The target is the copper A binding domain-containing protein of cytochrome oxidase subunit II, from the FCB group.

Target sequence: MRSHIRFLLWGLILLGANGCPPALPPGPLRIQITGEEYTWQFRYPGPDGELQTDDDLTKPGEELHLPLGIEVEIELTSRDYIYTFALPHLDLHQVAVPDLTFALAFTPQTSGVFAFVGDQMCGFEHESLNGRVVVESPAAFVDWLAGP

Starting binder sequence: GKIDFDRESDDTVLLTSIIDGEERELEIDISGLSPDEANRKLVRAVKKTMREHPKDFAKQLKQ

Here is the predicted structure of the unmutated complex.
């Protein structure tokens, strides 16, 4: 007895068109950086690609991850004090002021590990305002962002 | 419009702003103030500058 095999004649399906791995939007990638109690909080857009929505992804302010070759717009603010946030390897800095938002815009051009440096204008120096910048491939960035 | 701060001394913070394409500097005395008091004084100075020049700071004032 021959087994009854029915081929899906139109089984040539473009499932790949809808099933591609998540990729970064063409940018800019908006990241909110908030100073509070001498620390930073990093807030990335979630799957909807919009900041300040239910799917936003909050990361600890010790490591800032950025995708290589994707324009980034950092939206910098504070919940308490005036801080500064600097990227010395790019010679960039910006202020974090309560109730206001200031921007830093750039496109990471070199992969690697760099530093960010923070300061608080009216108080003590705090090591907790310093940390690492990790510039990695967009694929590695997406994996990091989605991970624990 | 741009805003920047520079701590000139233990007693003084320099507020730099760009208004109508021109750099302006305001020296702010924080002597004798606690960190919290000094911070509030600087925040008031920034907000006053922005309120006086709303066209230069429209993006920031939307927050």
């Amino acid at each position: 007895m021959r087994s009854h095999i029915r081929f899906l004649l139109w089984g040539l399906i473009l499932l790949g068109a809808n099933g591609c791995p998540p990729a970064l939007p063409p940018g800019p990638l908006r990241i909110q950086i908030t100073g509070e109690e001498y620390t930073w909080q990093f807030r990335y857009p979630g799957p909807d690609g919009e900041l300040q929505t239910d799917d936003d992804l909050t990361k600890p302010g010790e490591e800032l991850h950025l995708p290589l070759g994707i324009e980034v717009e950092i939206e910098l603010t504070s919940r308490d004090y005036i801080y500064t946030f600097a990227l010395p390897h790019l010679d960039l800095h910006q202020v974090a002021v309560p109730d206001l938002t200031f921007a830093l815009a750039f496109t990471p051009q070199t992969s690697g590990v760099f530093a960010f440096v923070g300061d608080q204008m009216c108080g003590f120096e705090h090591e907790s305002l310093n940390g690492r910048v990790v510039v990695e491939s967009p694929a590695a960035f997406v994996d990091w962002l989605a991970g624990p | 419009g741009k805003i920047d701060f520079d701590r000139e001394s233990d007693d003084t913070v320099l507020l730099t702003s760009i208004i109508d394409g021109e750099e302006r500097e305001l020296e702010i005395d924080i002597s004798g103030l606690s960190p919290d008091e000094a911070n509030r004084k600087l925040v008031r100075a920034v907000k006053k500058t922005m309120r006086e020049h709303p066209k230069d700071f429209a993006k920031q004032l939307k927050q």

All structures and outcomes described here are computed predictions, and none has been tested by experiment.

The first variant, D36E, scores about level with the starting design. D36, in the binder's first helix, forms a hydrogen bond with target Y81, whereas the longer glutamate keeps the negative charge but only grazes that ring. This particular bond appears dispensable, and the starting design remains the current lead.

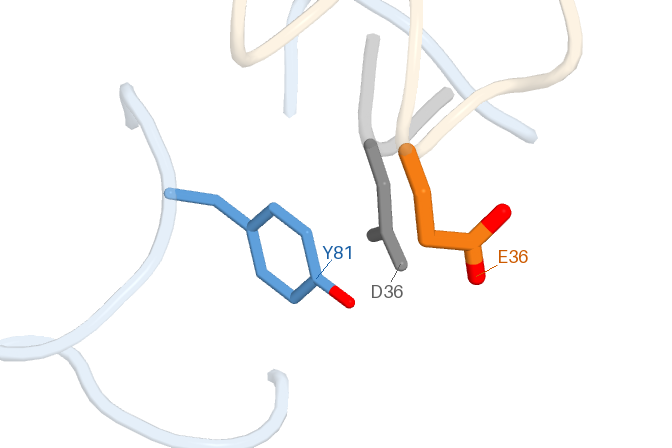
D36E beside target Y81, with the old side chain in gray, the new one in orange and target residues in blue. Throughout, dashed lines are the polar contacts of just the one model drawn; a bond that most other predictions lack is treated as absent in the text.

V43I, in the same helix, is expected to leave affinity essentially unchanged. Isoleucine rests against target I82 and P98 just as valine does, and binder N39 picks up a contact with target C122. The nonpolar patch accommodates the extra carbon without evident benefit, so valine stays.

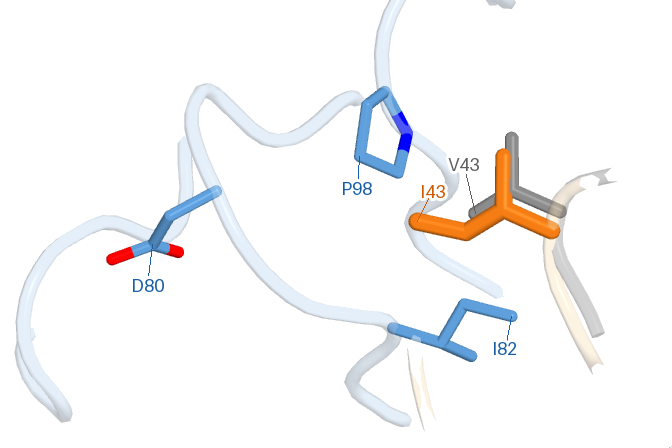
V43I with target D80, I82 and P98.

The double substitution F5L/N39W is far less likely to bind, by the model. In the current lead, F5 on the binder's first strand lies against target I82 and M121, while N39 in the first helix touches target Y81 and hydrogen-bonds to the backbone of D80 and I82. The variant cannot be placed reliably on the target. Either the smaller side chain at 5 or the bulkier one at 39 could be responsible.

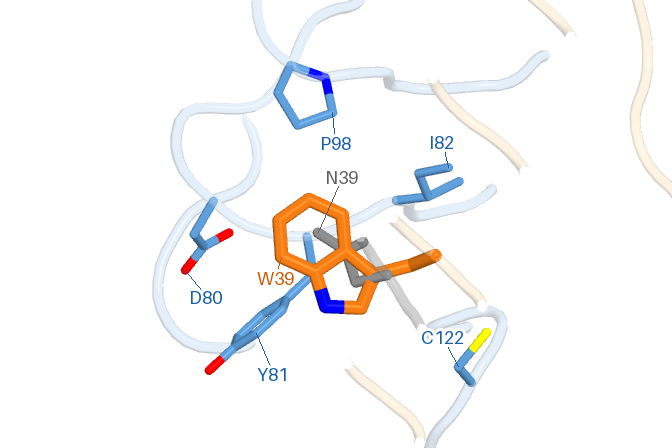
N39W amid target D80, Y81, I82, P98 and C122.

R7K/K47D is expected to reduce affinity. R7, on the first strand, donates a hydrogen bond to the backbone of target M121, but lysine merely brushes M121 and G123. In the first helix, K47 forms a salt bridge with target D99, whereas aspartate, which shares the charge of D99, finds no stable partner. Binder L42 also loses touch with target I82. Both polar losses are plausible causes, and this variant cannot separate them.

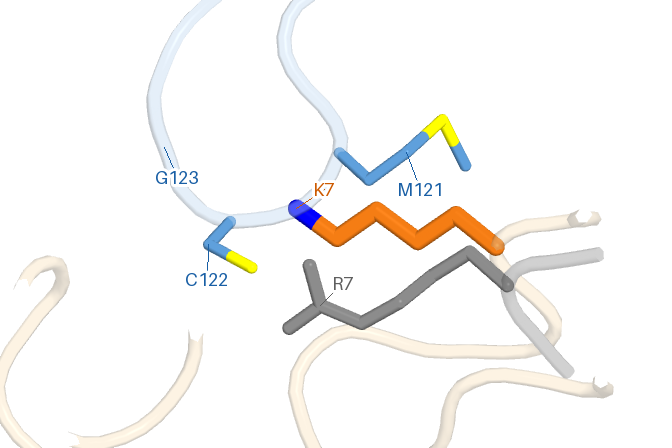
R7K near target M121, C122 and G123.

With V13I, on the second strand, predicted affinity hardly moves. The larger side chain turns a marginal contact with target M121 into a firmer one, while binder N39 loses its hydrogen bond to the backbone of target D80. The gain and loss may offset each other, and the substitution is not kept.

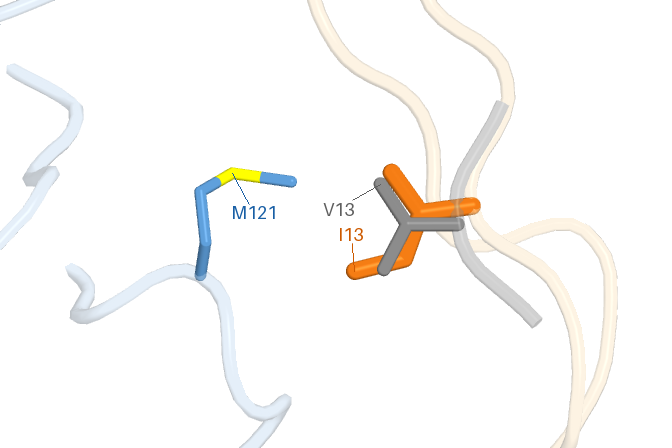
V13I next to target M121.

D4P is expected to be a weaker binder than the current lead. D4, on the first strand, both leans against target H93 and hydrogen-bonds to it; with proline, the model finds no dependable binding arrangement. Proline lacks the carboxylate and also the backbone NH used in strand pairing, so it may disturb both the contact and the strand presenting it.

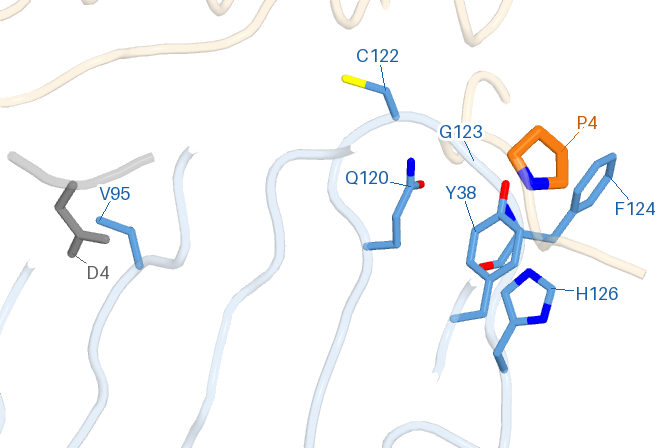
D4P laid onto the earlier design's pose, with target residues including Y38, V95, Q120 and F124.

N39W on its own scores far below the current lead, again without a credible position on the target. This substitution is therefore sufficient for a loss like that of F5L/N39W, although the effect of F5L remains unknown. Asparagine's small amide can both donate and accept hydrogen bonds close to the target backbone at D80 and I82. A bulky indole probably cannot fit there and serve the same partners.

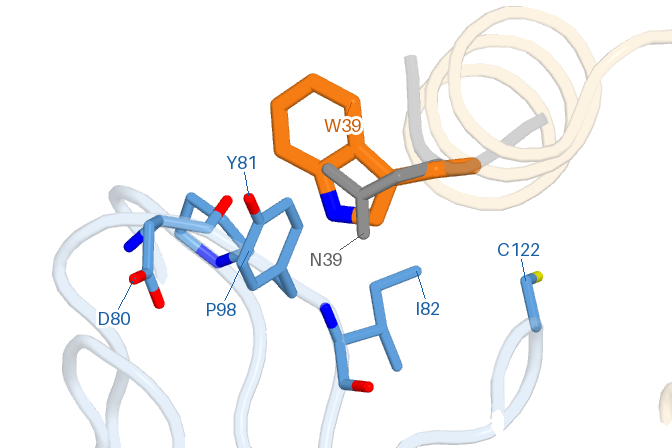
N39W alone, with target D80, Y81, I82, P98 and C122.

For N39M/Q63H, the model predicts a large drop in affinity. The docking becomes uncertain, so neither the backbone bonds of N39 nor the contact between the binder's terminal Q63 and target T101 has a clear replacement. Methionine is slimmer than tryptophan but also lacks the amide, which is consistent with a need for polar complementarity at 39. Q63H may share the blame, however.

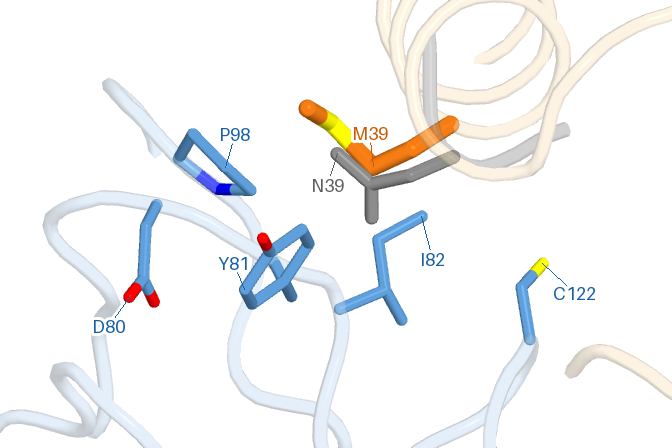
N39M with target D80, Y81, I82, P98 and C122.

F5W scores below the current lead. Tryptophan retains phenylalanine's contacts with target I82 and M121, reaches Q120 and adds a hydrogen bond to T84. These contacts do not explain the decline, though the larger ring may fit less comfortably. A longer set of interactions does not necessarily make a better predicted interface.

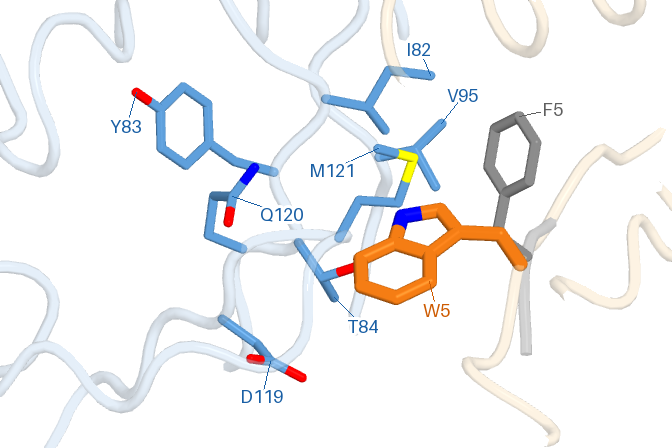
F5W among target residues including I82, T84, Q120 and M121.

The combination R7A/L42Y is expected to weaken binding. Alanine cannot reproduce the bond from R7 to the backbone of target M121, and tyrosine replaces a first-helix leucine that nestles against target I82 and C122. No well-defined complex emerges, and the loss cannot be assigned to either substitution from this variant alone.

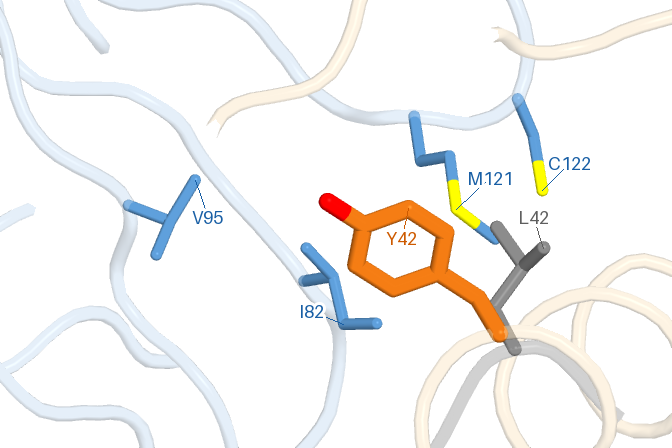
L42Y with target I82, V95, M121 and C122.

L42Y by itself is less likely to bind, by the model, and its placement is likewise unresolved. The paired variant thus need not owe its decline to R7A. Leucine's compact hydrocarbon suits the nonpolar surface of target I82 and C122, whereas a rigid ring ending in a hydroxyl may be too long or too polar for that space.

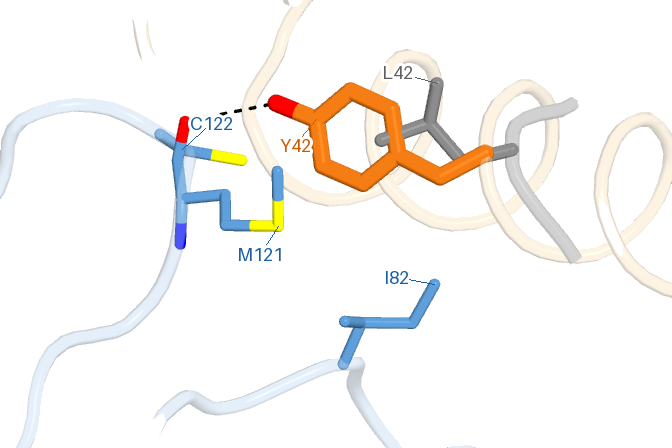
L42Y alone, beside target I82, M121 and C122.

F5H is expected to reduce affinity. Histidine is smaller and more polar than the phenylalanine that covers target I82 and M121, and the model no longer settles on a binding mode. Taken with F5W, this suggests that aromaticity is not enough: the site seems to prefer a nonpolar ring of phenylalanine's size.

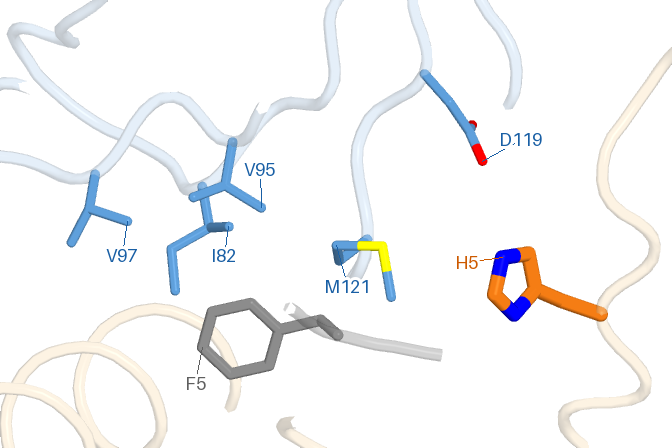
F5H laid onto the earlier design's pose, with target I82, V95, V97, D119 and M121.

D6E makes no appreciable difference to predicted affinity. Both acidic side chains at this first-strand position only skim target M121, so the added length has little to act on. The starting design is still the current lead.

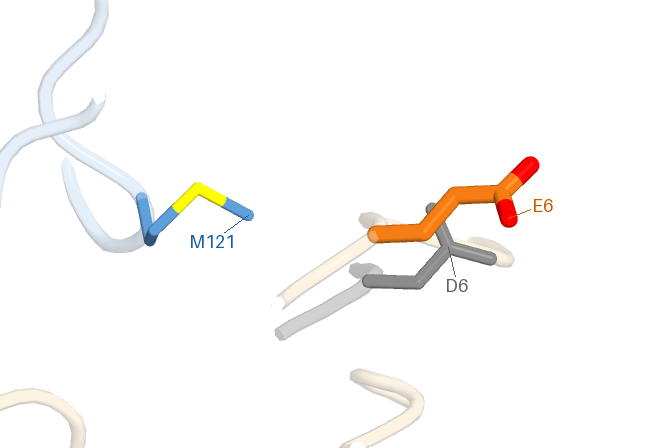
D6E near target M121.

V43L is expected to enhance affinity, and it becomes the current lead. Valine touches target I82 and P98, while leucine touches only P98, so the contacts offer no explanation for the gain. One possibility is that leucine suits the helix better than valine or isoleucine, which both branch next to the backbone. That would agree with the neutral result for V43I.

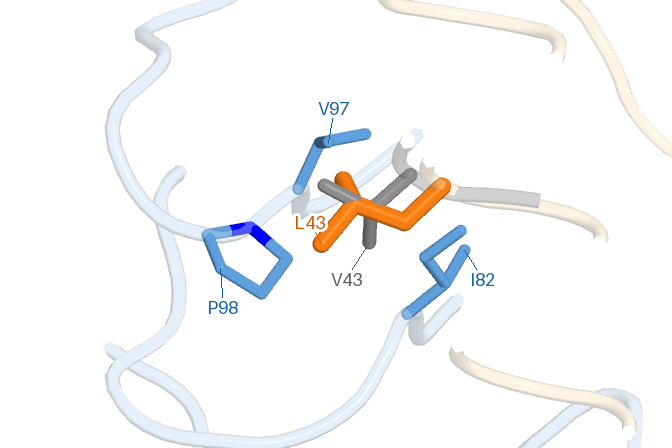
V43L with target I82, V97 and P98.

Added to this new lead, D36N scores below it. Asparagine preserves the hydrogen bond to target Y81 but removes the negative charge. D36E did the opposite in the starting design, losing the bond and keeping the charge at no predicted cost. The comparison suggests that the charge matters more than the bond, perhaps because an acidic residue stabilizes the beginning of a helix.

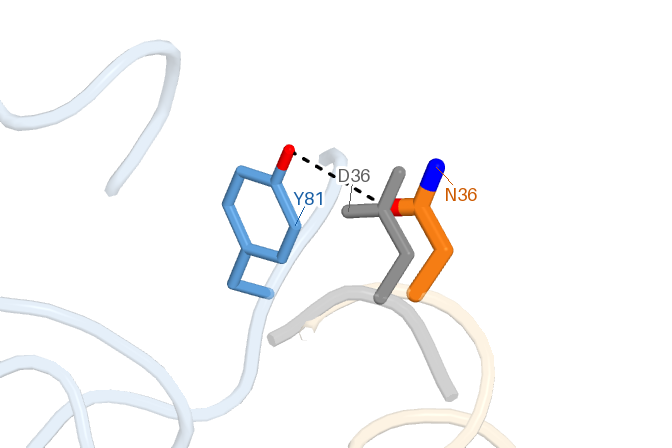
D36N beside target Y81.

D4R is expected to be a weaker binder than the current lead. Arginine still lies against target H93 but no longer hydrogen-bonds to it. Elsewhere, binder I3 reaches target V95, binder K59 forms a salt bridge with target E73, and binder Q60 bonds to the backbone of target T101. Meanwhile, binder L43 and M50 part from target P98 and F102, respectively. As with D4P, losing the carboxylate next to H93 is a plausible cause, though the other changes complicate that reading.

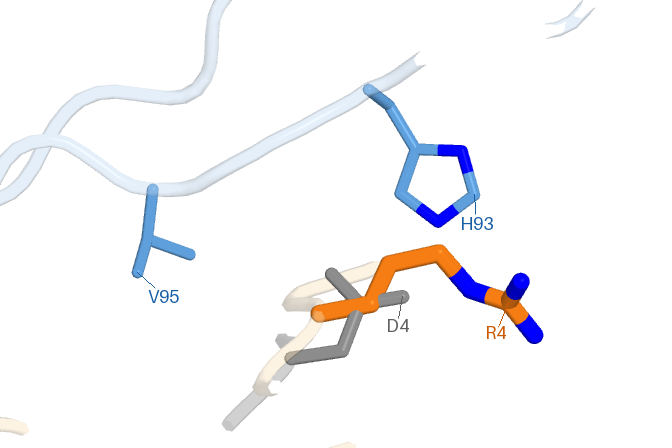
D4R with target H93 and V95.

V46I, in the first helix, is more likely to bind, by the model, and is carried forward with V43L. Valine makes glancing contacts with target V97 and L100, and isoleucine makes similarly light ones with V95, V97 and F102. Binder D4 gains contacts with target Q94 and V95, binder R7 forms a salt bridge with target D119, and binder L43 leaves target P98. The extra carbon may help by reseating neighboring residues more than through its own contacts.

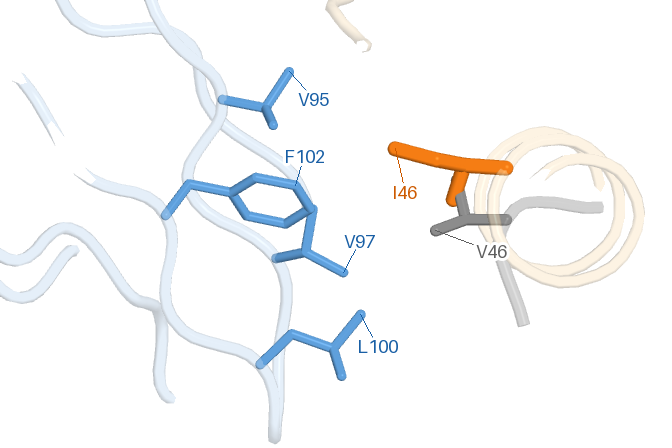
V46I facing target V95, V97, L100 and F102.

P35E/M50V scores above the current lead and replaces it. At the beginning of the first helix, proline scarcely reaches target C122, whereas glutamate extends along Q120, M121, F124 and H126 and hydrogen-bonds to H126. Farther down the helix, valine keeps methionine's contact with target L100 but gives up F102.

The binder also settles into a different position. Its F5 now meets target T84 and C122, and its R7 bonds to the backbone of C122, while the D4 contacts and R7 salt bridge gained with V46I disappear. Glutamate's reach into this target loop is an attractive explanation, but neither substitution is tested alone.

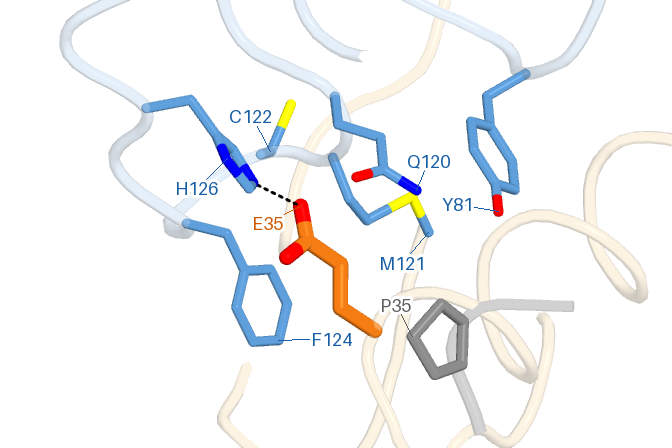
P35E with target Y81, Q120, M121, C122, F124 and H126.

The best design overall carries P35E/V43L/V46I/M50V. It scores far above the starting design, and its interface is predicted with confidence.

Final binder sequence: GKIDFDRESDDTVLLTSIIDGEERELEIDISGLSEDEANRKLLRAIKKTVREHPKDFAKQLKQ

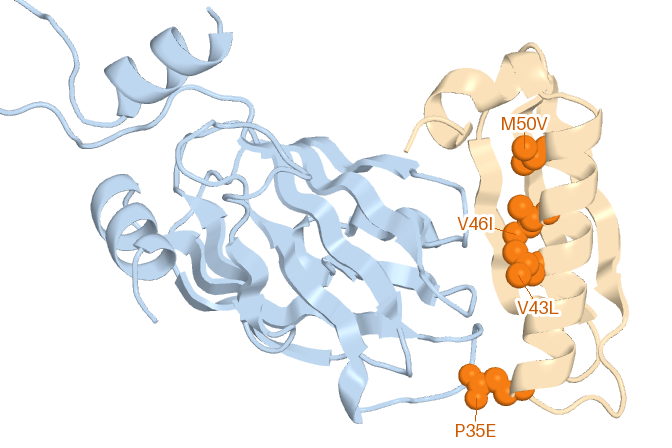
The whole final complex, with the target in pale blue, the binder in pale orange and side chains that differ from the start as orange spheres.

Against this target, the predictions favor a closely fitted nonpolar center surrounded by specific polar groups. In the final model, binder F5 covers target I82, T84, V95 and C122, and binder L42 meets target I82 and M121. The nonpolar surface continues along the helix, with binder L43, I46 and V50 facing target P98, V97 and L100. Phenylalanine is preferred at 5, leucine at 42 and 43, and isoleucine at 46.

Among the binder's polar positions, 39 appears the most demanding, calling for a small amide that can bond to the target backbone at I82 and, in the final model, Q120. The predictions also favor aspartate at 4 beside target H93 and an acidic residue at 36 near target Y81. Three other interactions are supported only by paired substitutions: binder R7 with the target backbone around M121 and C122, binder K47 with target D99, and binder E35 with target H126.

The changes to avoid, by the model, are bulky or nonpolar replacements at 39, tryptophan or histidine at 5, tyrosine at 42, proline or arginine at 4, and loss of the charge at 36. Conservative changes at 6 and 13 are tolerated but bring no predicted gain.